# Mutating a minibinder against an ArsR-type helix-turn-helix domain

An arginine, set beside a proline at the start of a helix, stands out at this site on an HTH arsR-type domain-containing protein from the Terrabacteria group. Every structure and outcome described here is computed, not measured.

Target sequence: MYDNDDLTRILAATSDPVRLEIIFLLDHGDKMNVGQISSHFRLSRPAISHHLKVLKDAGVVRSEKSGQEIFYWLNFERVVLALRALADKIERNYLPYKTRE

Starting binder, 90 residues: MTLEEAFDAEARTESEREFGRILAPYVRALQRGQLERFVELQAEHGVPGLTVDEALDLLEFQLHQAFADDSPYLAEGLEIVEAARRLNRQ

Computed backbone of the complex, before any changes:
């Protein structure tokens, strides 16, 4: 079960349109380097680098340096499980009240 | 070879060369103790609104993108960032 601080970090990191688009680039399971990611945006490389740092610090993406290349991929389990836990918690607590309408 | 020159020399693609051209002034500003100028430069290149510490953390992240782990220029760049952190705490 994810705690509230963990969920808050993940939600904050995903609440930006650019960061969501980066997540969608990575949701096919492919590892992509900064150049490949940057090629999908009209933003400066420093700006893309900043978005990647925010995602990495929140644990939304992982990275590995191989030689001089840094590759990024989605931390699928962390993101999906955290979001599902939130959805399940809300549904579990809300459903008893639904029949009172 | 200077750290500024190393950005260009170690770049393998035009994207990396352009990145280095952007980062070199950041390093120069820090070497001169110009923390406010450094933050302004980050904003000029699309990253506005950072505190000094946040901008320094970002530069550290960016330096790892610019240089291999065993590069002496990465080590030099990281030392400049740490010196700037100490200056900011004063």
């Amino acid at each position: 079960m994810y705690d509230n601080d963990d969920l808050t970090r993940i939600l904050a990191a995903t609440s930006d349109p650019v960061r969501l688009e980066i997540i969608f680039l990575l949701d096919h399971g492919d590892k992509m380097n900064v150049g490949q990611i940057s090629s999908h945006f009209r933003l400066s490389r420093p700006a893309i680098s900043h978005h990647l740092k925010v995602l990495k610090d929140a644990g939304v993406v992982r990275s590995e340096k191989s030689g001089q290349e840094i590759f990024y991929w989605l931390n699928f389990e962390r993101v999906v499980l955290a979001l599902r836990a939130l959805a399940d918690k809300i549904e579990r607590n809300y459903l008893p009240y639904k029949t009172r309408e | 070879m200077t750290l500024e020159e190393a950005f260009d020399a170690e770049a393998r693609t035009e994207s990396e060369r352009e990145f280095g051209r952007i980062l070199a002034p950041y390093v120069r500003a820090l070497q001169r103790g110009q923390l406010e100028r450094f933050v302004e430069l980050q904003a000029e290149h699309g990253v506005p609104g950072l505190t000094v510490d946040e901008a320094l953390d970002l530069l550290e992240f960016q330096l790892h993108q610019a240089f291999a782990d065993d590069s002496p220029y990465l080590a030099e760049g990281l030392e400049i960032v740490e010196a700037a952190r100490r200056l900011n705490r004063q």

That arginine is the target's R45, and the proline is P46. Each variant is made from the baseline, the best design so far, and compared with it.

## 1. F19Y, H64R and A68P

Problem: How do F19Y, H64R and A68P together affect the modelled bound state?

Solution: It is destabilised, so the baseline stays. In helix 2, Y19 still packs against target R45 and P46 and adds a hydrogen bond to S49. In helix 4, R64 keeps the backbone hydrogen bond to target K65, while loop residue P68 sits more closely against target Q68. Binder R12 loses its salt bridge to target E69. No single mutation can be blamed.

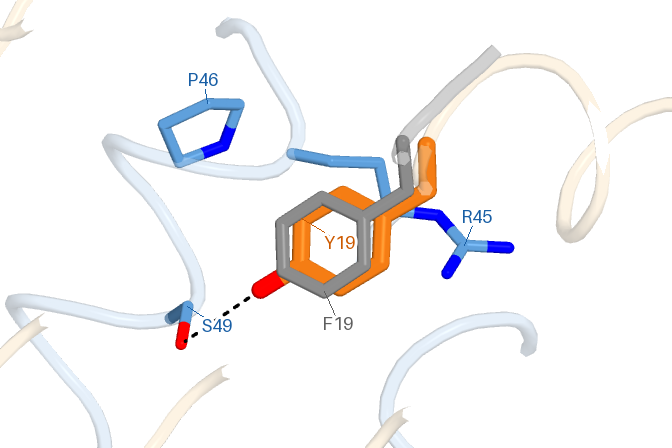
F19Y near target R45, P46 and S49, with the old side chain gray, the new one orange and target residues blue. Here and below, any dashes link polar atoms that lie close in one sampled model; the discussion ignores those that don't recur across predictions.

## 2. D57L

Problem: Does the D57L variant gain or lose predicted affinity?

Solution: It loses a great deal and cannot be placed reliably on the target. Binder D57, in helix 4, only grazes target K53, so contacts hardly explain this. Its negative charge may complement the lysine from a distance.

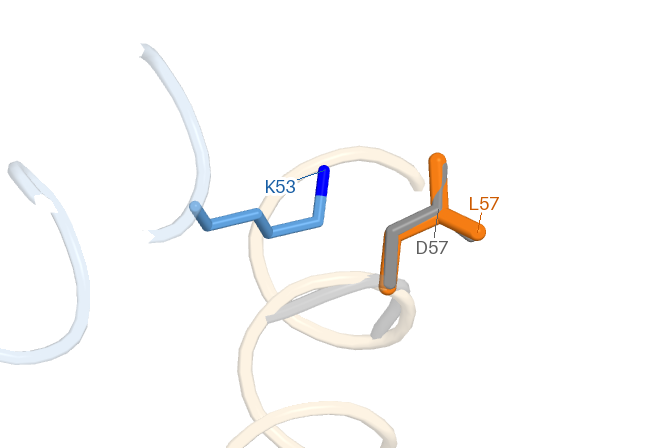
D57L beside target K53.

## 3. S15D

Problem: True or false: the S15D variant is predicted to bind less tightly than the baseline.

Solution: False; it is predicted to bind more tightly and becomes the baseline. Binder S15, in helix 2, hydrogen-bonds to target R45. Aspartate turns this into a salt bridge, and the added charge attraction probably accounts for the gain.

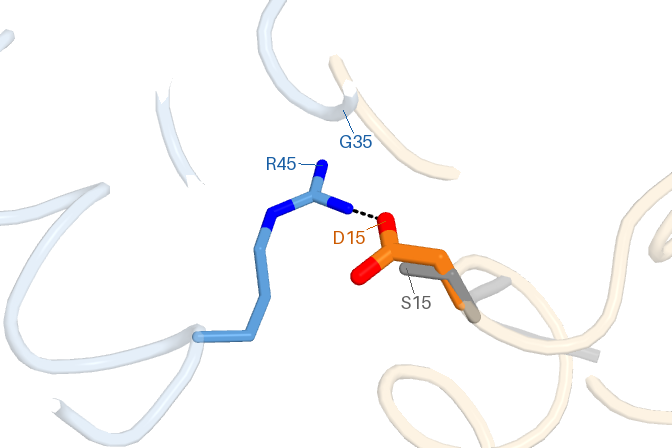
S15D with target G35 and R45.

## 4. F19M

Problem: Is F19M a gain-of-affinity mutation in the model?

Solution: No, predicted affinity falls sharply. Binder F19 lies against both R45 and P46 of the target, whereas methionine keeps only R45. A flexible chain seems a poor substitute for a flat ring against proline. The salt bridge from binder R12 to target E69 also disappears.

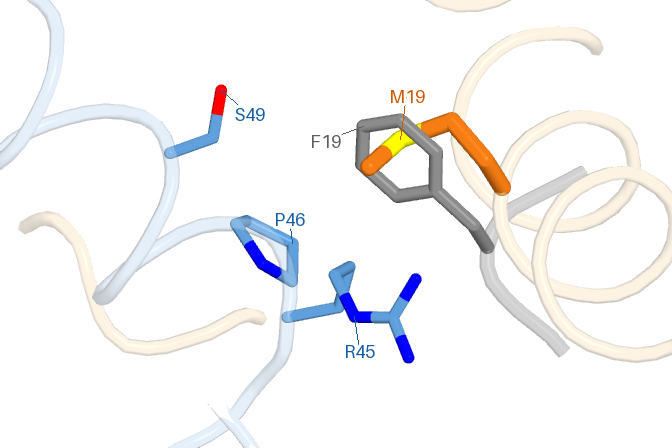
F19M with target R45, P46 and S49.

## 5. E36Q

Problem: Is the E36Q variant predicted to be the better binder?

Solution: No, it is predicted to be comparable, and the baseline stays. Neither glutamate nor glutamine at this helix 3 position makes lasting contact with the target, which probably explains why removing the charge matters little.

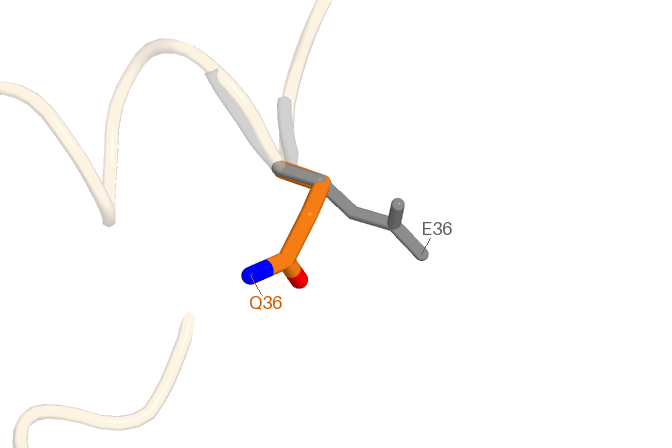
E36Q, with no target residue near enough to draw.

## 6. D15L

Problem: What does D15L do to the computed bound state?

Solution: It strongly destabilises it, leaving no dependable binding pose. Leucine can offer target R45 neither the aspartate's salt bridge nor the original serine's hydrogen bond. This position appears to need a polar partner for the arginine.

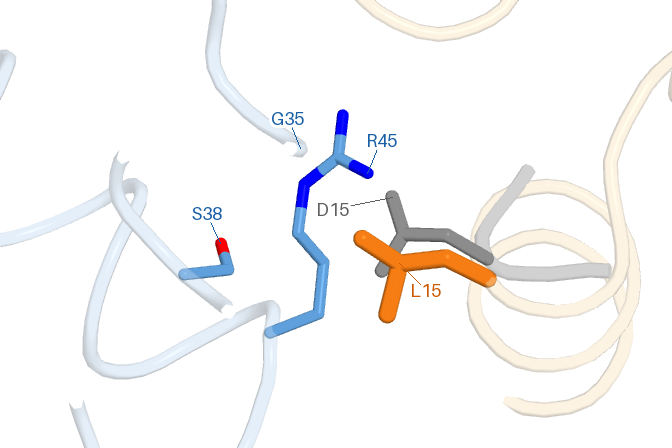
D15L with target G35, S38 and R45.

## 7. L74F

Problem: Is the L74F variant expected to gain or lose affinity?

Solution: Neither; predicted affinity is about the same, and the mutation is not kept. Binder L74, in helix 5, just brushes target K65, and phenylalanine makes no persistent contact. Binder H64 picks up packing against target K65 and I70, without evident benefit.

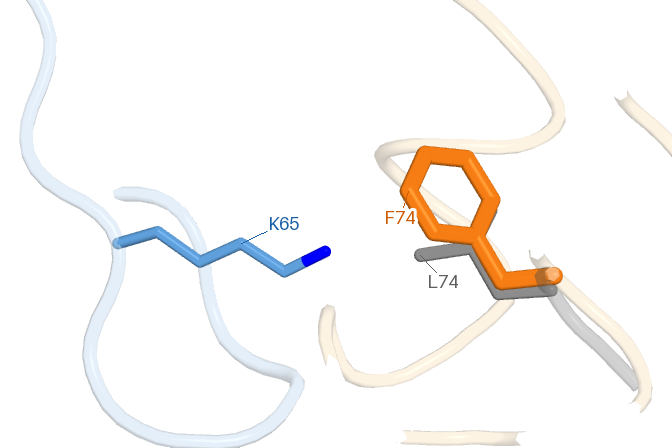
L74F near target K65.

## 8. R12L

Problem: True or false: the R12L variant binds less tightly in the prediction.

Solution: True, its predicted binding is weaker. From a binder loop, R12 rests on target Q68 and forms a salt bridge with E69. Short, uncharged leucine scarcely reaches Q68, and binder F19 also slips off target P46. Both reach and charge may matter here.

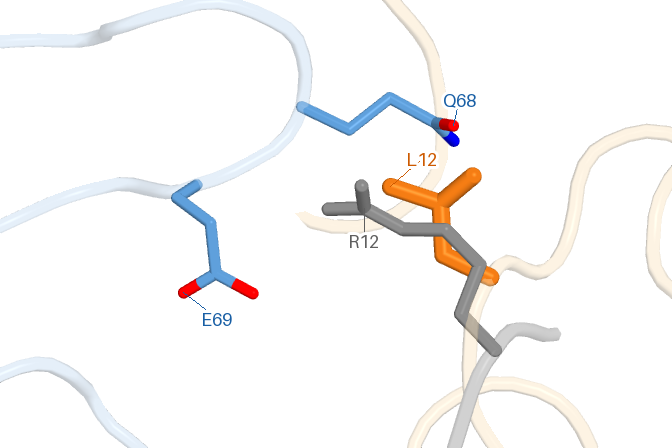
R12L with target Q68 and E69.

## 9. F19V

Problem: Does F19V improve predicted affinity?

Solution: No, it greatly reduces it. Like methionine, valine keeps target R45 but loses P46, and binder R12 again loses its salt bridge. Hydrophobicity alone seems insufficient: the variants with an aromatic ring at position 19 are the ones that can also cover the proline.

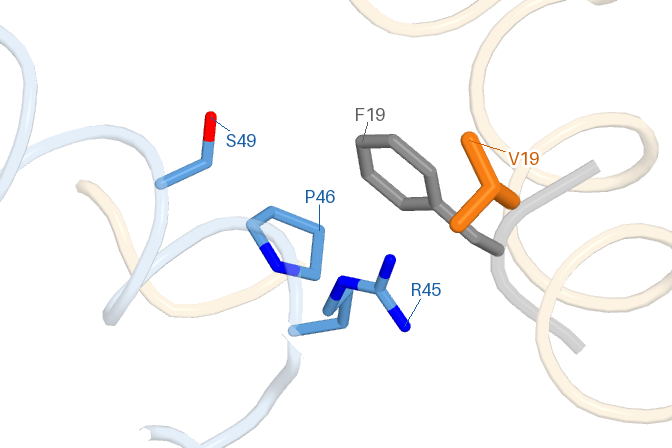
F19V with target R45, P46 and S49.

## 10. L58F, F61L and F67L

Problem: Is the variant with L58F, F61L and F67L predicted to be the better binder?

Solution: No, it is predicted to be far worse, with no trustworthy pose. In the baseline's helix 4, L58 packs against target H50, and F61 against L52, K53 and Y72. Loop residue F67 bonds to target K65 through the backbone. Exchanging large and small side chains may spoil the fit, but the effects cannot be separated here.

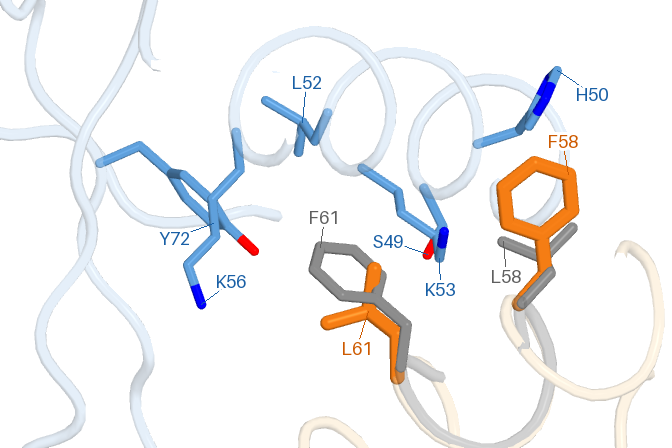
F61L and L58F, overlaid on the earlier design's pose, with target S49, H50, L52, K53, K56 and Y72.

## 11. F61M

Problem: How does F61M affect the predicted bound state?

Solution: It is severely destabilised, and the binder's placement becomes uncertain. The ring of binder F61 spans target L52, Y72 and K53, whose side chain has a long hydrocarbon stretch. Methionine is similarly nonpolar but probably too slender to cover that surface.

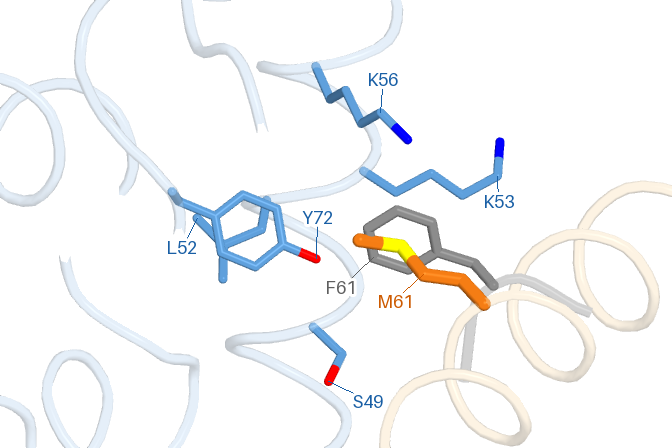
F61M with target S49, L52, K53, K56 and Y72.

## 12. F61L

Problem: Does F61L alone gain or lose computed affinity?

Solution: It loses heavily, again without a reliable pose. Leucine, like methionine, lacks the broad aromatic face that the patch around target L52, K53 and Y72 seems to require. This mutation could by itself account for the result of variant 10, though its companions there may also do harm.

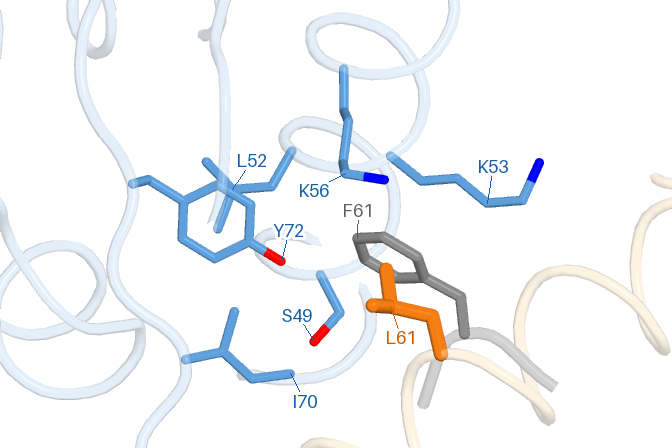
F61L with target S49, L52, K53, K56, I70 and Y72.

## 13. L58T

Problem: True or false: the L58T variant is expected to bind less tightly.

Solution: True, its predicted binding is much weaker. Threonine keeps leucine's contact with target H50 and even adds a hydrogen bond to it. However, binder H45 and V47 lose their packing on target P46, while binder Q62 moves against it. The smaller polar side chain may shift the interface, at a cost the new contacts do not repay.

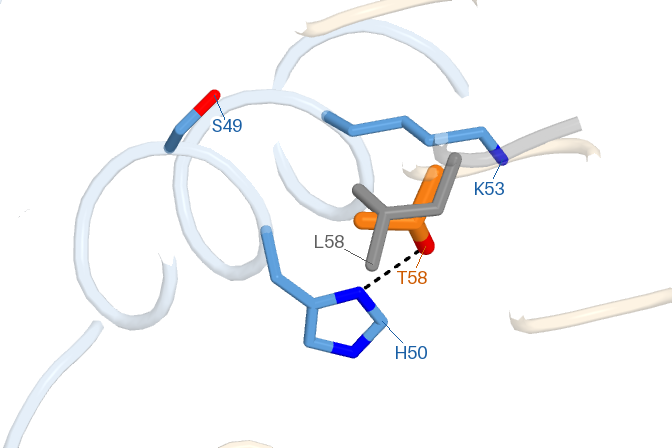
L58T with target S49, H50 and K53.

## 14. D69Y

Problem: Is D69Y a gain-of-affinity mutation in the prediction?

Solution: No, it lowers predicted affinity. Binder D69, in a loop, packs against target K65 and forms a salt bridge with it. Tyrosine keeps only the packing, suggesting that the charge is what counts. Binder Q65 also loses contact with target I70.

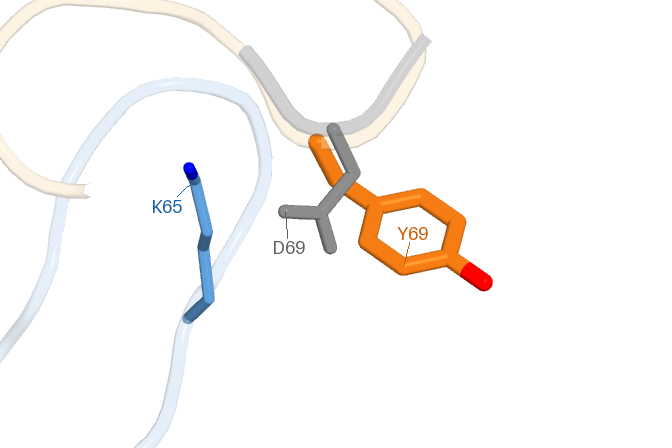
D69Y beside target K65.

## 15. L50K

Problem: Is the L50K variant predicted to be the better binder?

Solution: No, it is predicted to be worse. Leucine and lysine at this binder loop position both make only glancing contact with target H50, so the contacts give no clear reason. An extra positive charge may be unwelcome near this basic target helix.

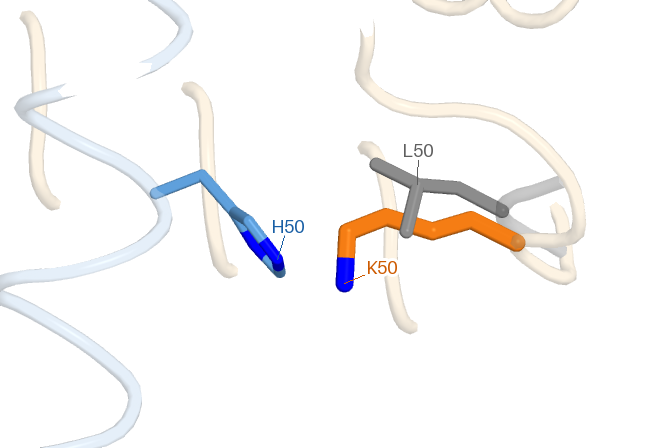
L50K near target H50.

## 16. L58R

Problem: What is the impact of L58R on the modelled bound state?

Solution: It is greatly destabilised, and no convincing pose emerges. Arginine puts a long, positive side chain where leucine rests on target H50, near K53. Taken with L58T, this suggests a preference for a medium-sized nonpolar residue.

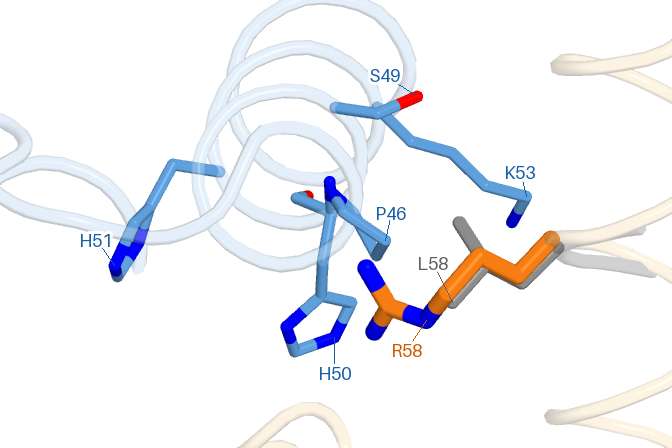
L58R, overlaid on the earlier design's pose, with target P46, S49, H50, H51 and K53.

## 17. Q65E

Problem: Does the Q65E variant gain or lose predicted affinity?

Solution: It gains, and becomes the baseline. Binder Q65, in helix 4, hydrogen-bonds to target R45 and S49 and packs against I70. Glutamate, nearly identical in shape, keeps the S49 and I70 contacts and forms a salt bridge with R45, as binder D15 does. That pairing apparently outweighs the loss of binder R12's salt bridge and of F61's contact with target Y72.

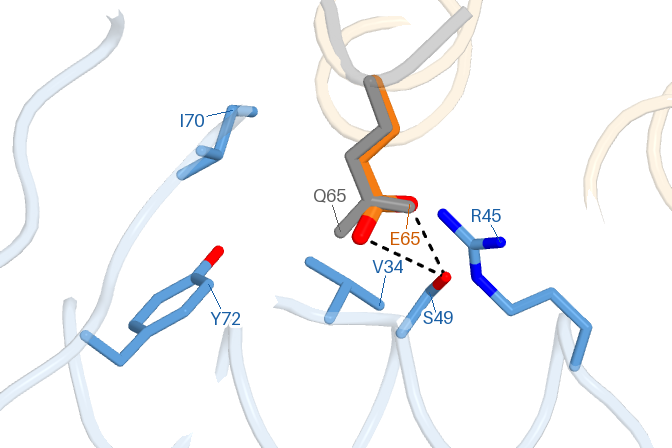
Q65E with target V34, R45, S49, I70 and Y72.

## 18. P25T, Q62M and L87Q

Problem: True or false: the variant with P25T, Q62M and L87Q is predicted to bind less tightly.

Solution: False; predicted binding is tighter, and all three mutations enter the baseline. Binder positions 25, in helix 2, and 87, in helix 5, have no regular target contact before or after. In helix 4, Q62 packs against target S49, and nonpolar M62 extends this to P46. Binder R12 regains its salt bridge, and E10 adds a backbone hydrogen bond to target Q68. The new packing is a plausible contributor, but no variant isolates it.

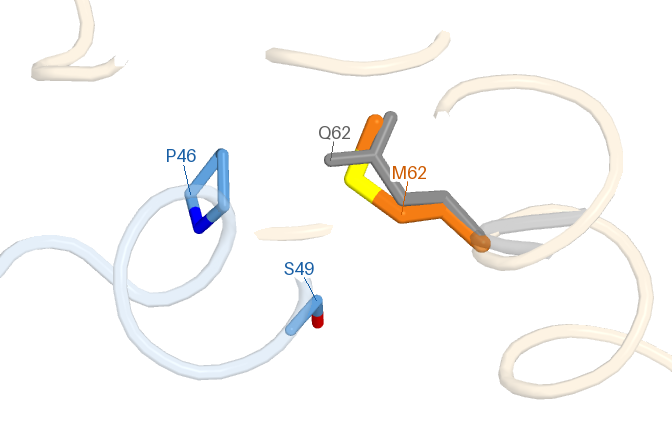
Q62M with target P46 and S49.

## 19. R12Y, I22R and F67W

Problem: Do R12Y, I22R and F67W together improve predicted affinity?

Solution: No, they reduce it, and are dropped. Binder Y12 trades the salt bridge with target E69 for a hydrogen bond to Q68, and binder E10 loses its backbone bond to Q68. In helix 2, R22 still packs against target P46 but brings positive charge toward R45, while W67 keeps the backbone bond to target K65. The blame cannot be divided, although R12L also fares worse without the arginine.

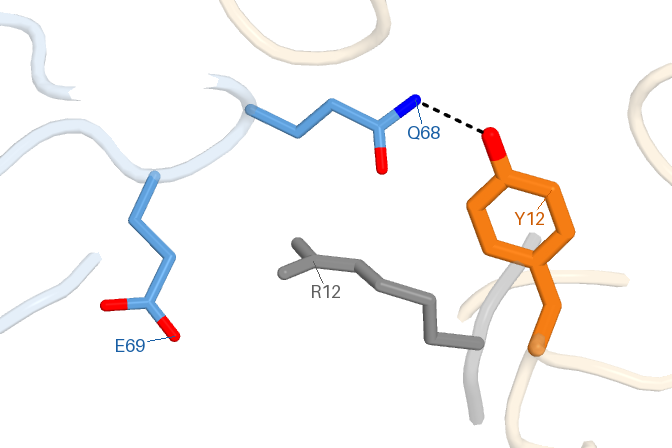
R12Y with target Q68 and E69.

## What the target wants

The best design is variant 18, carrying S15D, P25T, Q62M, Q65E and L87Q. It is predicted to bind far better than the start, with a confidently modelled interface.

Final sequence: MTLEEAFDAEARTEDEREFGRILATYVRALQRGQLERFVELQAEHGVPGLTVDEALDLLEFMLHEAFADDSPYLAEGLEIVEAARRQNRQ

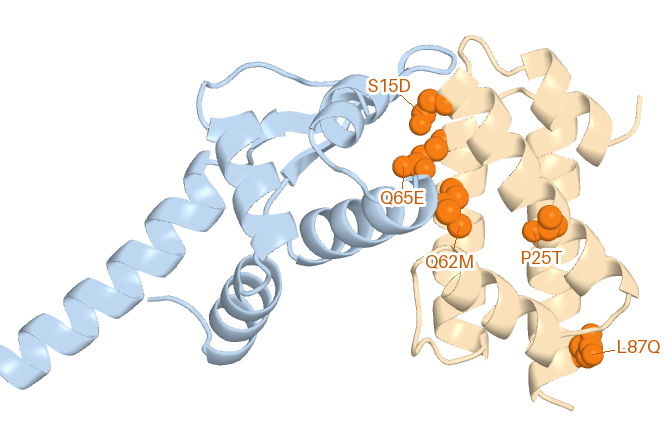
The final complex, with the target pale blue, the binder pale orange and side chains that differ from the start as orange spheres.

The predictions favor complementary charges: binder D15 and E65 around target R45, binder D69 against target K65 and, less consistently, binder R12 against target E69.

They also favor well-fitted nonpolar packing. Binder F19 covers target R45 and P46, F61 covers S49, L52 and K53, and L58 rests on H50. Binder I22, V47 and M62 add to the packing around target P46, though none is tested alone.

The changes to avoid, by these predictions, are removing the aromatic ring at binder position 19 or 61, putting a polar or charged residue at 58, placing lysine at 50, and swapping the acid at 15, 57 or 69 for an uncharged, bulkier side chain.